# Editing a minibinder against a bacterial DUF2795 protein

The target is a bacterial DUF2795 domain-containing protein. Its site combines two helical stretches with neighbouring loops, offering both nonpolar surface and polar groups.

Target sequence: MAKINPIQLQKHLGGVDYPASKRDLMAAAERNGADDDVRAALEALPDEEYRTPTDVSHALGGQARDRKDGRK

Starting binder, 84 residues: SRDRIVLKNLEFEVILLPGGRAVIRVLEVRGGVNLRTTRDRLRIIIKYLVSEGYRIELEFIIRSDDERAAREVERVFYDALAAQ

Predicted structure:
Amino acid sequence: MAKINPIQLQKHLGGVDYPASKRDLMAAAERNGADDDVRAALEALPDEEYRTPTDVSHALGGQARDRKDGRK
Amino acid sequence: SRDRIVLKNLEFEVILLPGGRAVIRVLEVRGGVNLRTTRDRLRIIIKYLVSEGYRIELEFIIRSDDERAAREVERVFYDALAAQ
């Protein structure tokens, strides 16, 4: 999975009120025109409540295991 | 590159320039801006830019309906940059 640019992530999650559910995040991304990479990454998130933008960013970094198979 | 980030009561841009320069330009602040989540989002962006080797500059070209809110946002942006 491609790495998500944090700048693009915050752009596509603009307007999200926290705490936010996974559904809330996906809805915001859809409304803000997220591309396939951002949408797929959000879909892969655990179905949890995210209390802060940092919690979302951290959770996305955790799933980076799918994109980091020895590339670095 | 130039990315505009539109939040409910705040707009800013992240502009990447030649020579490893990044400008974060605040364009608009309205009353009711959520300072806590703004700080959080900004910290995420700044951490990324620093990790990529950018030197970061702040610009405040602010349209605002609430001067106190505008000043609070300026402080949040300066504080977030200083923390790096």

At the start, the binder's first helix lies across target P6, I7, Q10 and P53, while its first strand and the following loop reach target K11 and D17. All structures and outcomes here are computed rather than measured, with each edit judged from the predicted complex.

Each round edits the template, meaning the best binder so far, and is compared with it. Edited positions always belong to the binder.

## Round 1

Q: What follows from R to N at position 4 and D to S at position 40?

A: The design ranks lower. On the first strand, either residue at position 4 only grazes target K11. On the first helix, S40 still hydrogen-bonds to target T54 and adds a bond to its backbone, but loses the aspartate's packing against it. Reduced packing may matter, though neither edit is tested alone.

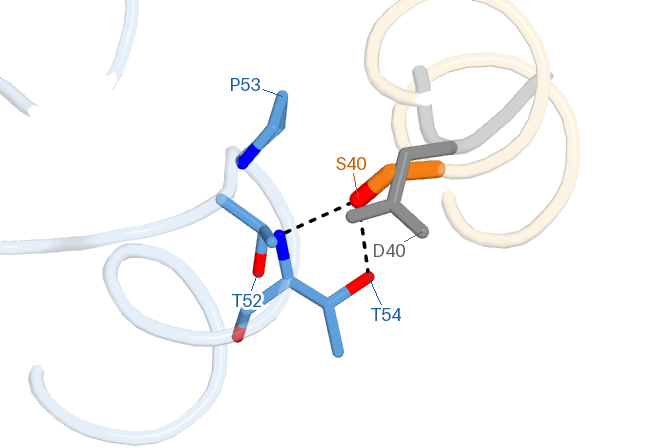
D to S at position 40 near target T52, P53 and T54, with the old side chain gray, the new one orange and target residues blue. Here and below, any dashes link polar atoms that lie close in one sampled model; the discussion ignores those that don't recur across predictions.

## Round 2

Q: How does K to L at position 8 fare with D to S at position 40?

A: The modelled interaction gets much weaker. S40 behaves as before. In the loop, K8 lies against target G15 and forms a salt bridge with D17, whereas leucine only brushes D17. Since both rounds share the serine, the lost charge pair plausibly explains the steeper fall.

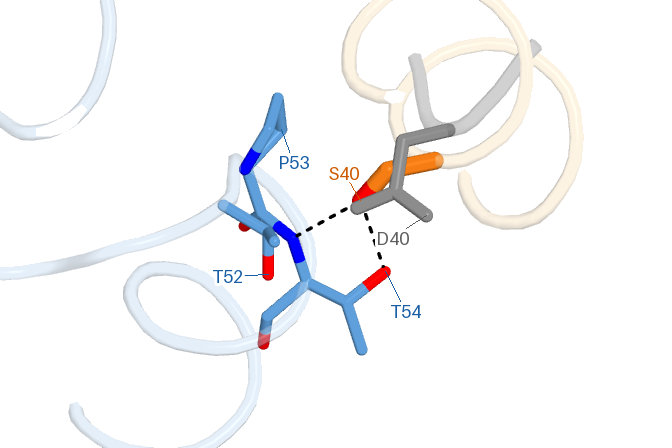
D to S at position 40, beside target T52, P53 and T54.

## Round 3

Q: What about V to N at position 14 and D to T at position 40?

A: This is a far poorer predicted binder, with no reliable placement on the target. V14, on the second strand, normally meets target I7, a nonpolar partner that probably suits asparagine badly. Branched threonine may also disturb the helix beside target T54.

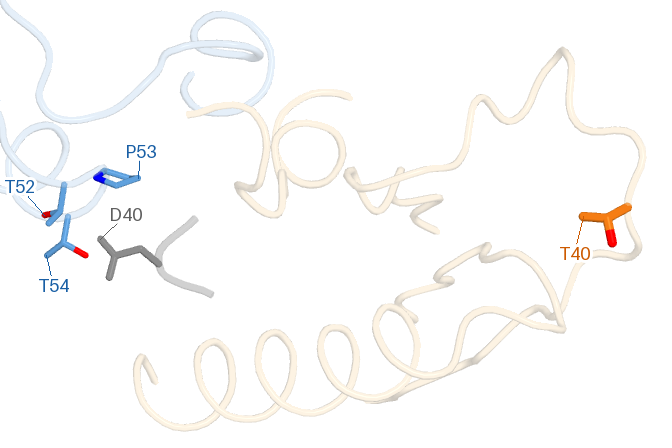
D to T at position 40, overlaid on the earlier pose near target P53 and T54.

## Round 4

Q: What comes of D to H at position 40 and I to L at position 44?

A: The design ranks higher and becomes the template. H40 keeps a hydrogen bond to target T54 and packs against T52 and P53, where aspartate packed against P53 and T54. One helical turn along, L44 covers target P53 and S57 just as isoleucine did. The ring's reach to T52 may help, but the credit cannot be divided between the edits.

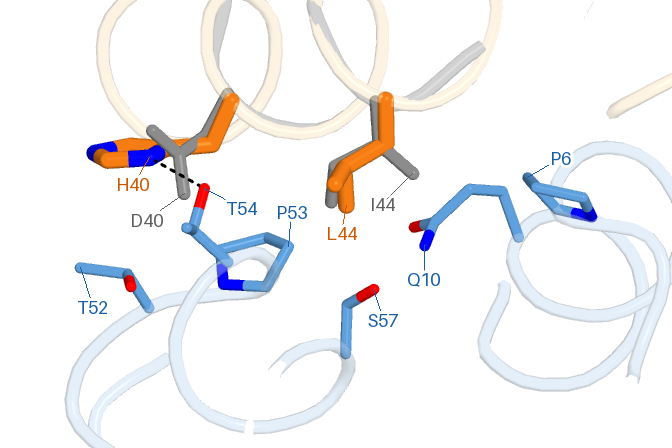
D to H at position 40 and I to L at position 44, with target T52, P53, T54 and S57.

## Round 5

Q: How do L to H at position 7 and R to L at position 41 affect the design?

A: It ranks far lower, and its docking is uncertain. In the template, strand residue L7 rests on target G14, while helix residue R41 hydrogen-bonds to target Q10 and the backbone of L13 and V16. A leucine side chain cannot make those bonds, a likely cost alongside any from the more polar histidine.

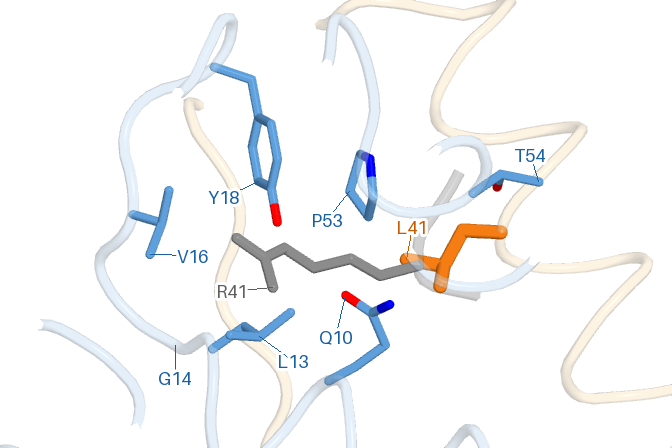
R to L at position 41, with target Q10, L13 and V16.

## Round 6

Q: What happens with R to F at position 41 and L to F at position 44?

A: Predicted binding gets much weaker, and no dependable pose emerges. Both helix positions normally touch target P53. Phenylalanine lacks arginine's hydrogen-bond donors, and two bulky rings may also crowd this surface.

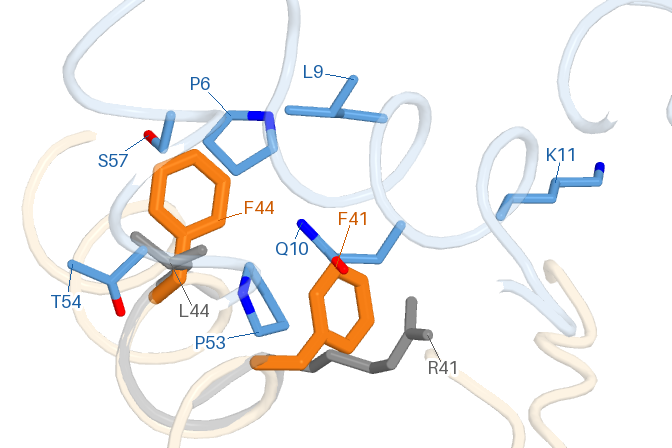
R to F at position 41 and L to F at position 44, overlaid on the earlier pose near target Q10, P53 and S57.

## Round 7

Q: And with R to H at position 41 and L to H at position 44?

A: The variant ranks far below the template and cannot be placed with confidence. Histidine can hydrogen-bond, but is probably too short to replace arginine's links to the target loop. At position 44, it also puts a polar ring where leucine covered target P53.

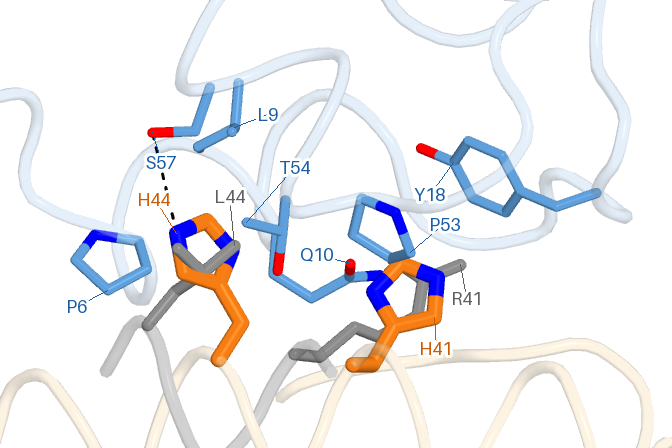
R to H at position 41 and L to H at position 44, with target Q10, P53 and S57.

## Round 8

Q: What is the effect of T to G at position 37 and L to R at position 49?

A: The result is a much poorer predicted binder with no settled pose. On the first helix, T37 normally contacts target Y18 and P53, and L49 skims target I7. Glycine may loosen the helix, while arginine may bring charge into a nonpolar part of the binder.

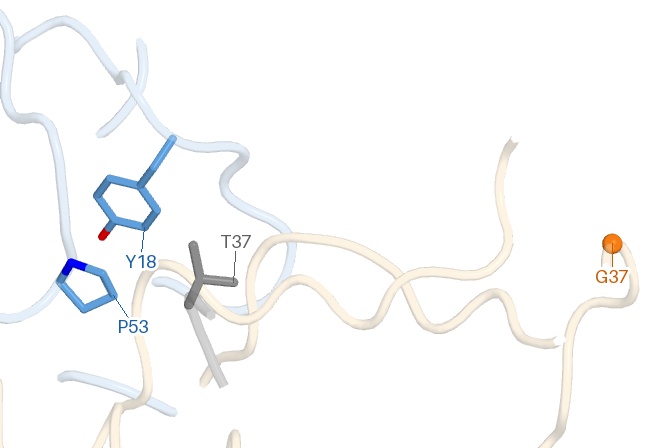
T to G at position 37, overlaid on the earlier pose near target Y18 and P53.

## Round 9

Q: Where do K to I at position 8 and L to D at position 44 leave the design?

A: It ranks far lower, without a trustworthy model of the complex. Isoleucine cannot keep the salt bridge to target D17, and aspartate puts a charge where leucine met target P53 and S57. Either change could account for the drop.

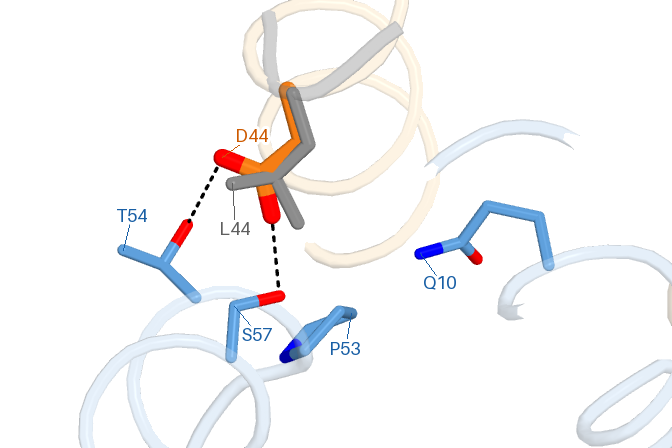
L to D at position 44, with target P53 and S57.

## Round 10

Q: What do D to I at position 3 and K to T at position 8 do?

A: They make the modelled interaction much weaker and leave the pose unresolved. On the first strand, D3 normally touches target I7, hydrogen-bonds to Q8 and pairs with K11. Together the edits remove the binder's charged partners for target K11 and D17, which may help orient it.

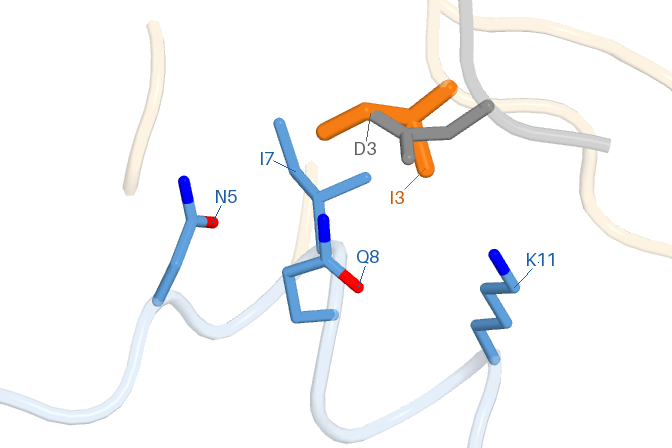
D to I at position 3, with target I7, Q8 and K11.

## Round 11

Q: How does the design respond to I to Q at position 5 and Y to A at position 48?

A: It becomes a far poorer predicted binder, with no convincing placement. In the template, strand residue I5 leans on target K11, and helix residue Y48 spreads over target N5, P6 and I7. Alanine cannot cover that patch, and glutamine may be a worse match for the lysine's hydrocarbon stem.

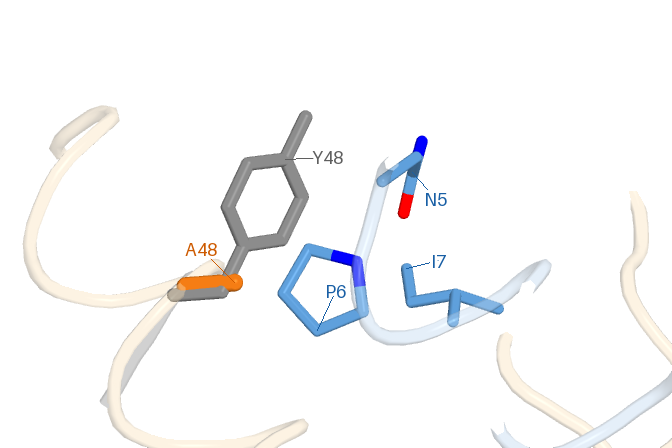
Y to A at position 48, overlaid on the earlier pose near target N5, P6 and I7.

## Round 12

Q: What results from D to E at position 3 and R to N at position 41?

A: The modelled interaction weakens sharply, and the binding geometry is uncertain. Glutamate retains the charge that pairs with target K11, though with a longer reach. Asparagine seems the likelier problem, being too short to span target Q10, L13 and V16 as arginine does.

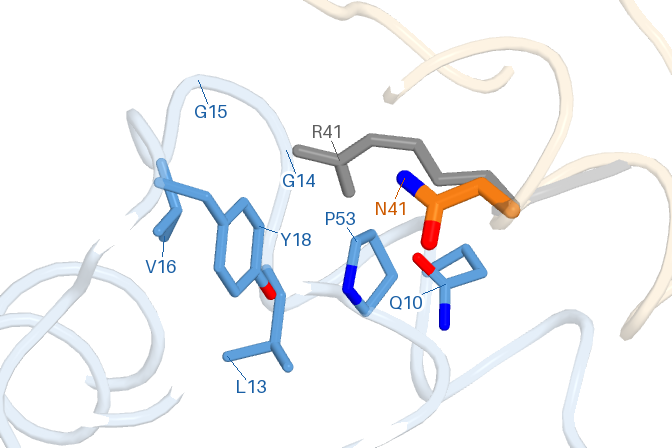
R to N at position 41, overlaid on the earlier pose near target Q10, L13 and V16.

## Round 13

Q: How do I to V at position 5 and H to E at position 40 compare with the template?

A: The pair ranks lower. Valine keeps the contact with target K11. Glutamate preserves histidine's contacts and adds hydrogen bonds to target T52 and the T54 backbone. The contacts do not explain the decline, so extra hydrogen bonds are no guarantee of a higher rank.

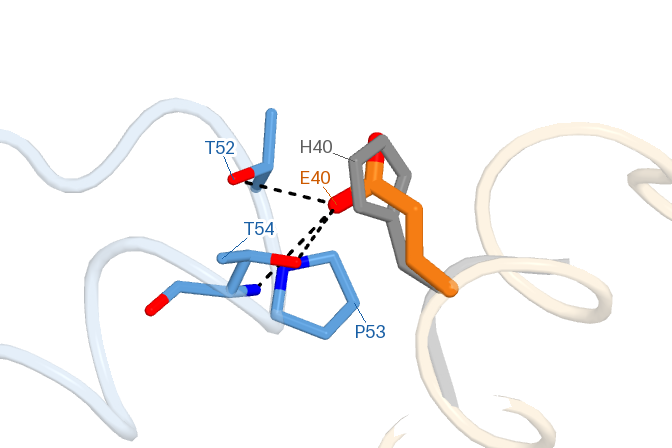
H to E at position 40, with target T52, P53 and T54.

## Round 14

Q: What happens after V to P at position 14 and L to A at position 49?

A: The design ranks much lower and has no reliable pose. Both original residues lie by target I7, although L49 hardly touches it. Proline may disrupt the second strand's backbone bonding, and alanine may leave a gap in the binder's own packing.

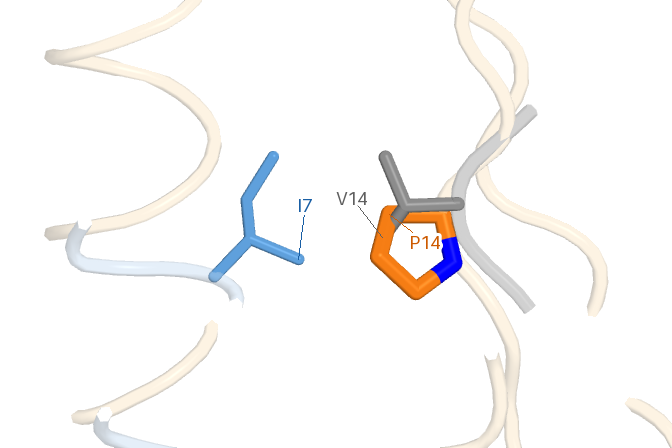
V to P at position 14, overlaid on the earlier pose near target I7.

## Round 15

Q: What about R to N at position 36 and L to N at position 44?

A: Predicted binding is far weaker, with the binder's position left in doubt. Helix residue R36 has no consistent target contact, so suspicion falls on the loss of leucine's packing against target P53 and S57. Two asparagines could also destabilize the helix.

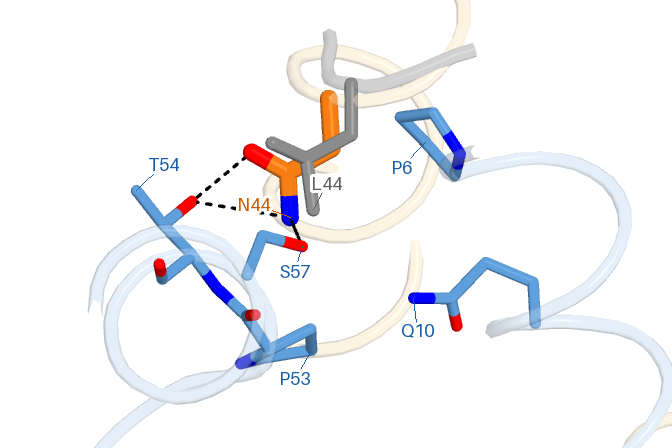
L to N at position 44, with target P53 and S57.

## Round 16

Q: What follows from T to D at position 37 and L to I at position 44?

A: The modelled interaction gets stronger, and this design becomes the template. D37 only brushes target V16, Y18 and P53, where threonine packed against the latter two. The restored I44 keeps contact with target P53 and S57, and binder I5 regains packing on target Q10. These small shifts do not clearly explain the gain or show which edit supplies it.

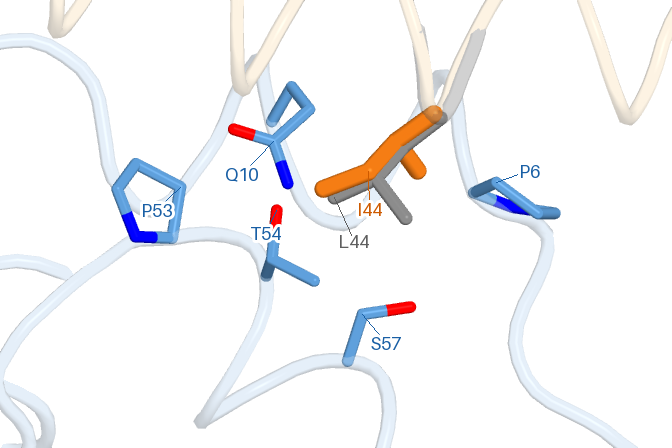
L to I at position 44, with target Q10, P53 and S57.

## Round 17

Q: How does R to M at position 41 fare with E to L at position 52?

A: The design ranks far lower. Methionine still packs against target Q10 and P53 but loses arginine's hydrogen bonds. The pose shifts: binder D37 gains a hydrogen bond to target T52 and binder L7 meets target P53, while binder I5 trades target K11 for I7 and binder K8 loses its packing on the target loop. Binder position 52, on the first helix, makes no lasting contact either way, which points to arginine's bonds as the likely loss.

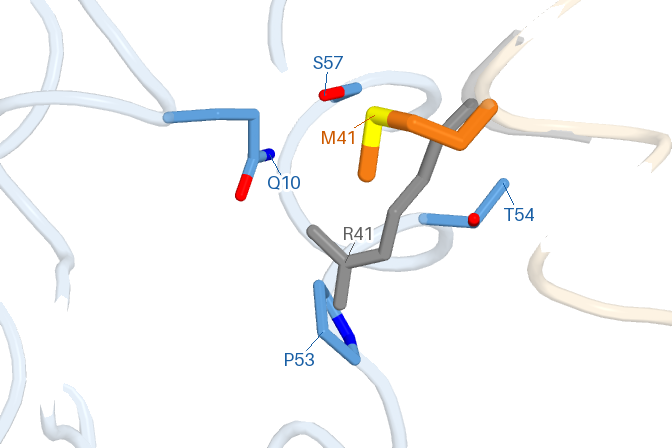
R to M at position 41, with the old binder overlaid on the new pose near target Q10 and P53.

## Round 18

Q: What comes of I to R at position 44 and Y to H at position 48?

A: This is a much poorer predicted binder, lacking a credible pose. Arginine brings length and charge to the spot where isoleucine meets target P53 and S57. Histidine offers target N5, P6 and I7 a smaller, more polar ring than tyrosine. Both edits probably erode nonpolar packing.

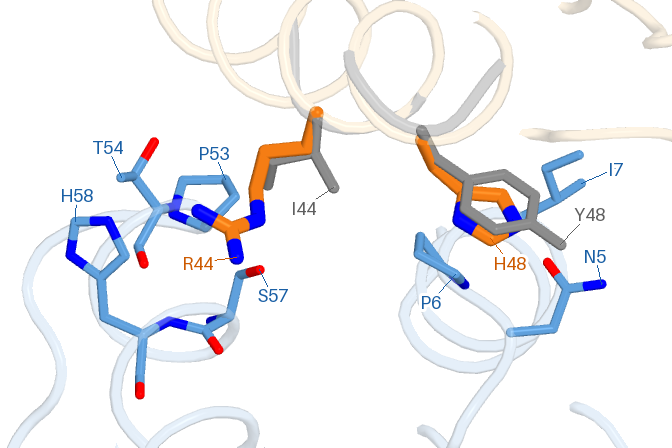
I to R at position 44 and Y to H at position 48, overlaid on the earlier pose near target P6, I7, P53 and S57.

## The final design and what the target wants

The best design comes from round 16 and ranks higher than the start. It carries T to D at position 37 and D to H at position 40, with position 44 back to isoleucine. Its confidently predicted interface also includes a hydrogen bond from binder R43 to target T54.

Final sequence: SRDRIVLKNLEFEVILLPGGRAVIRVLEVRGGVNLRDTRHRLRIIIKYLVSEGYRIELEFIIRSDDERAAREVERVFYDALAAQ

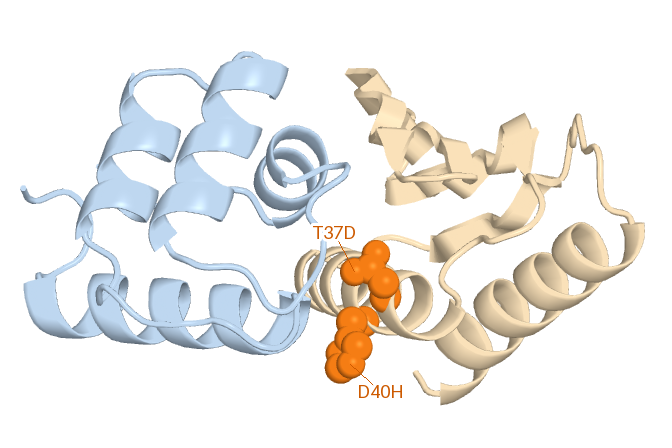
The final complex, with the target pale blue, the binder pale orange and the side chains that differ from the start as orange spheres.

Because edits come in pairs, preferences at single positions are inferences. The predictions favor arginine at binder position 41, bonding to target Q10 and the backbone of L13 and V16, and every design that replaces it ranks far lower. They also favor complementary charges, with binder D3 facing target K11 and binder K8 facing target D17.

Around these, the predictions favor nonpolar packing: isoleucine or leucine at position 44 over target P53, tyrosine at 48 over target P6 and I7, and binder I5, V14 and I45 along the target helix bearing I7, Q10 and K11. Binder H40 and D37 belong to the best combination, though neither is tested alone. The changes to avoid are removing the salt bridges, putting polar or bulky side chains at position 44, shrinking the ring at 48, and introducing glycine into the helix or proline into a strand.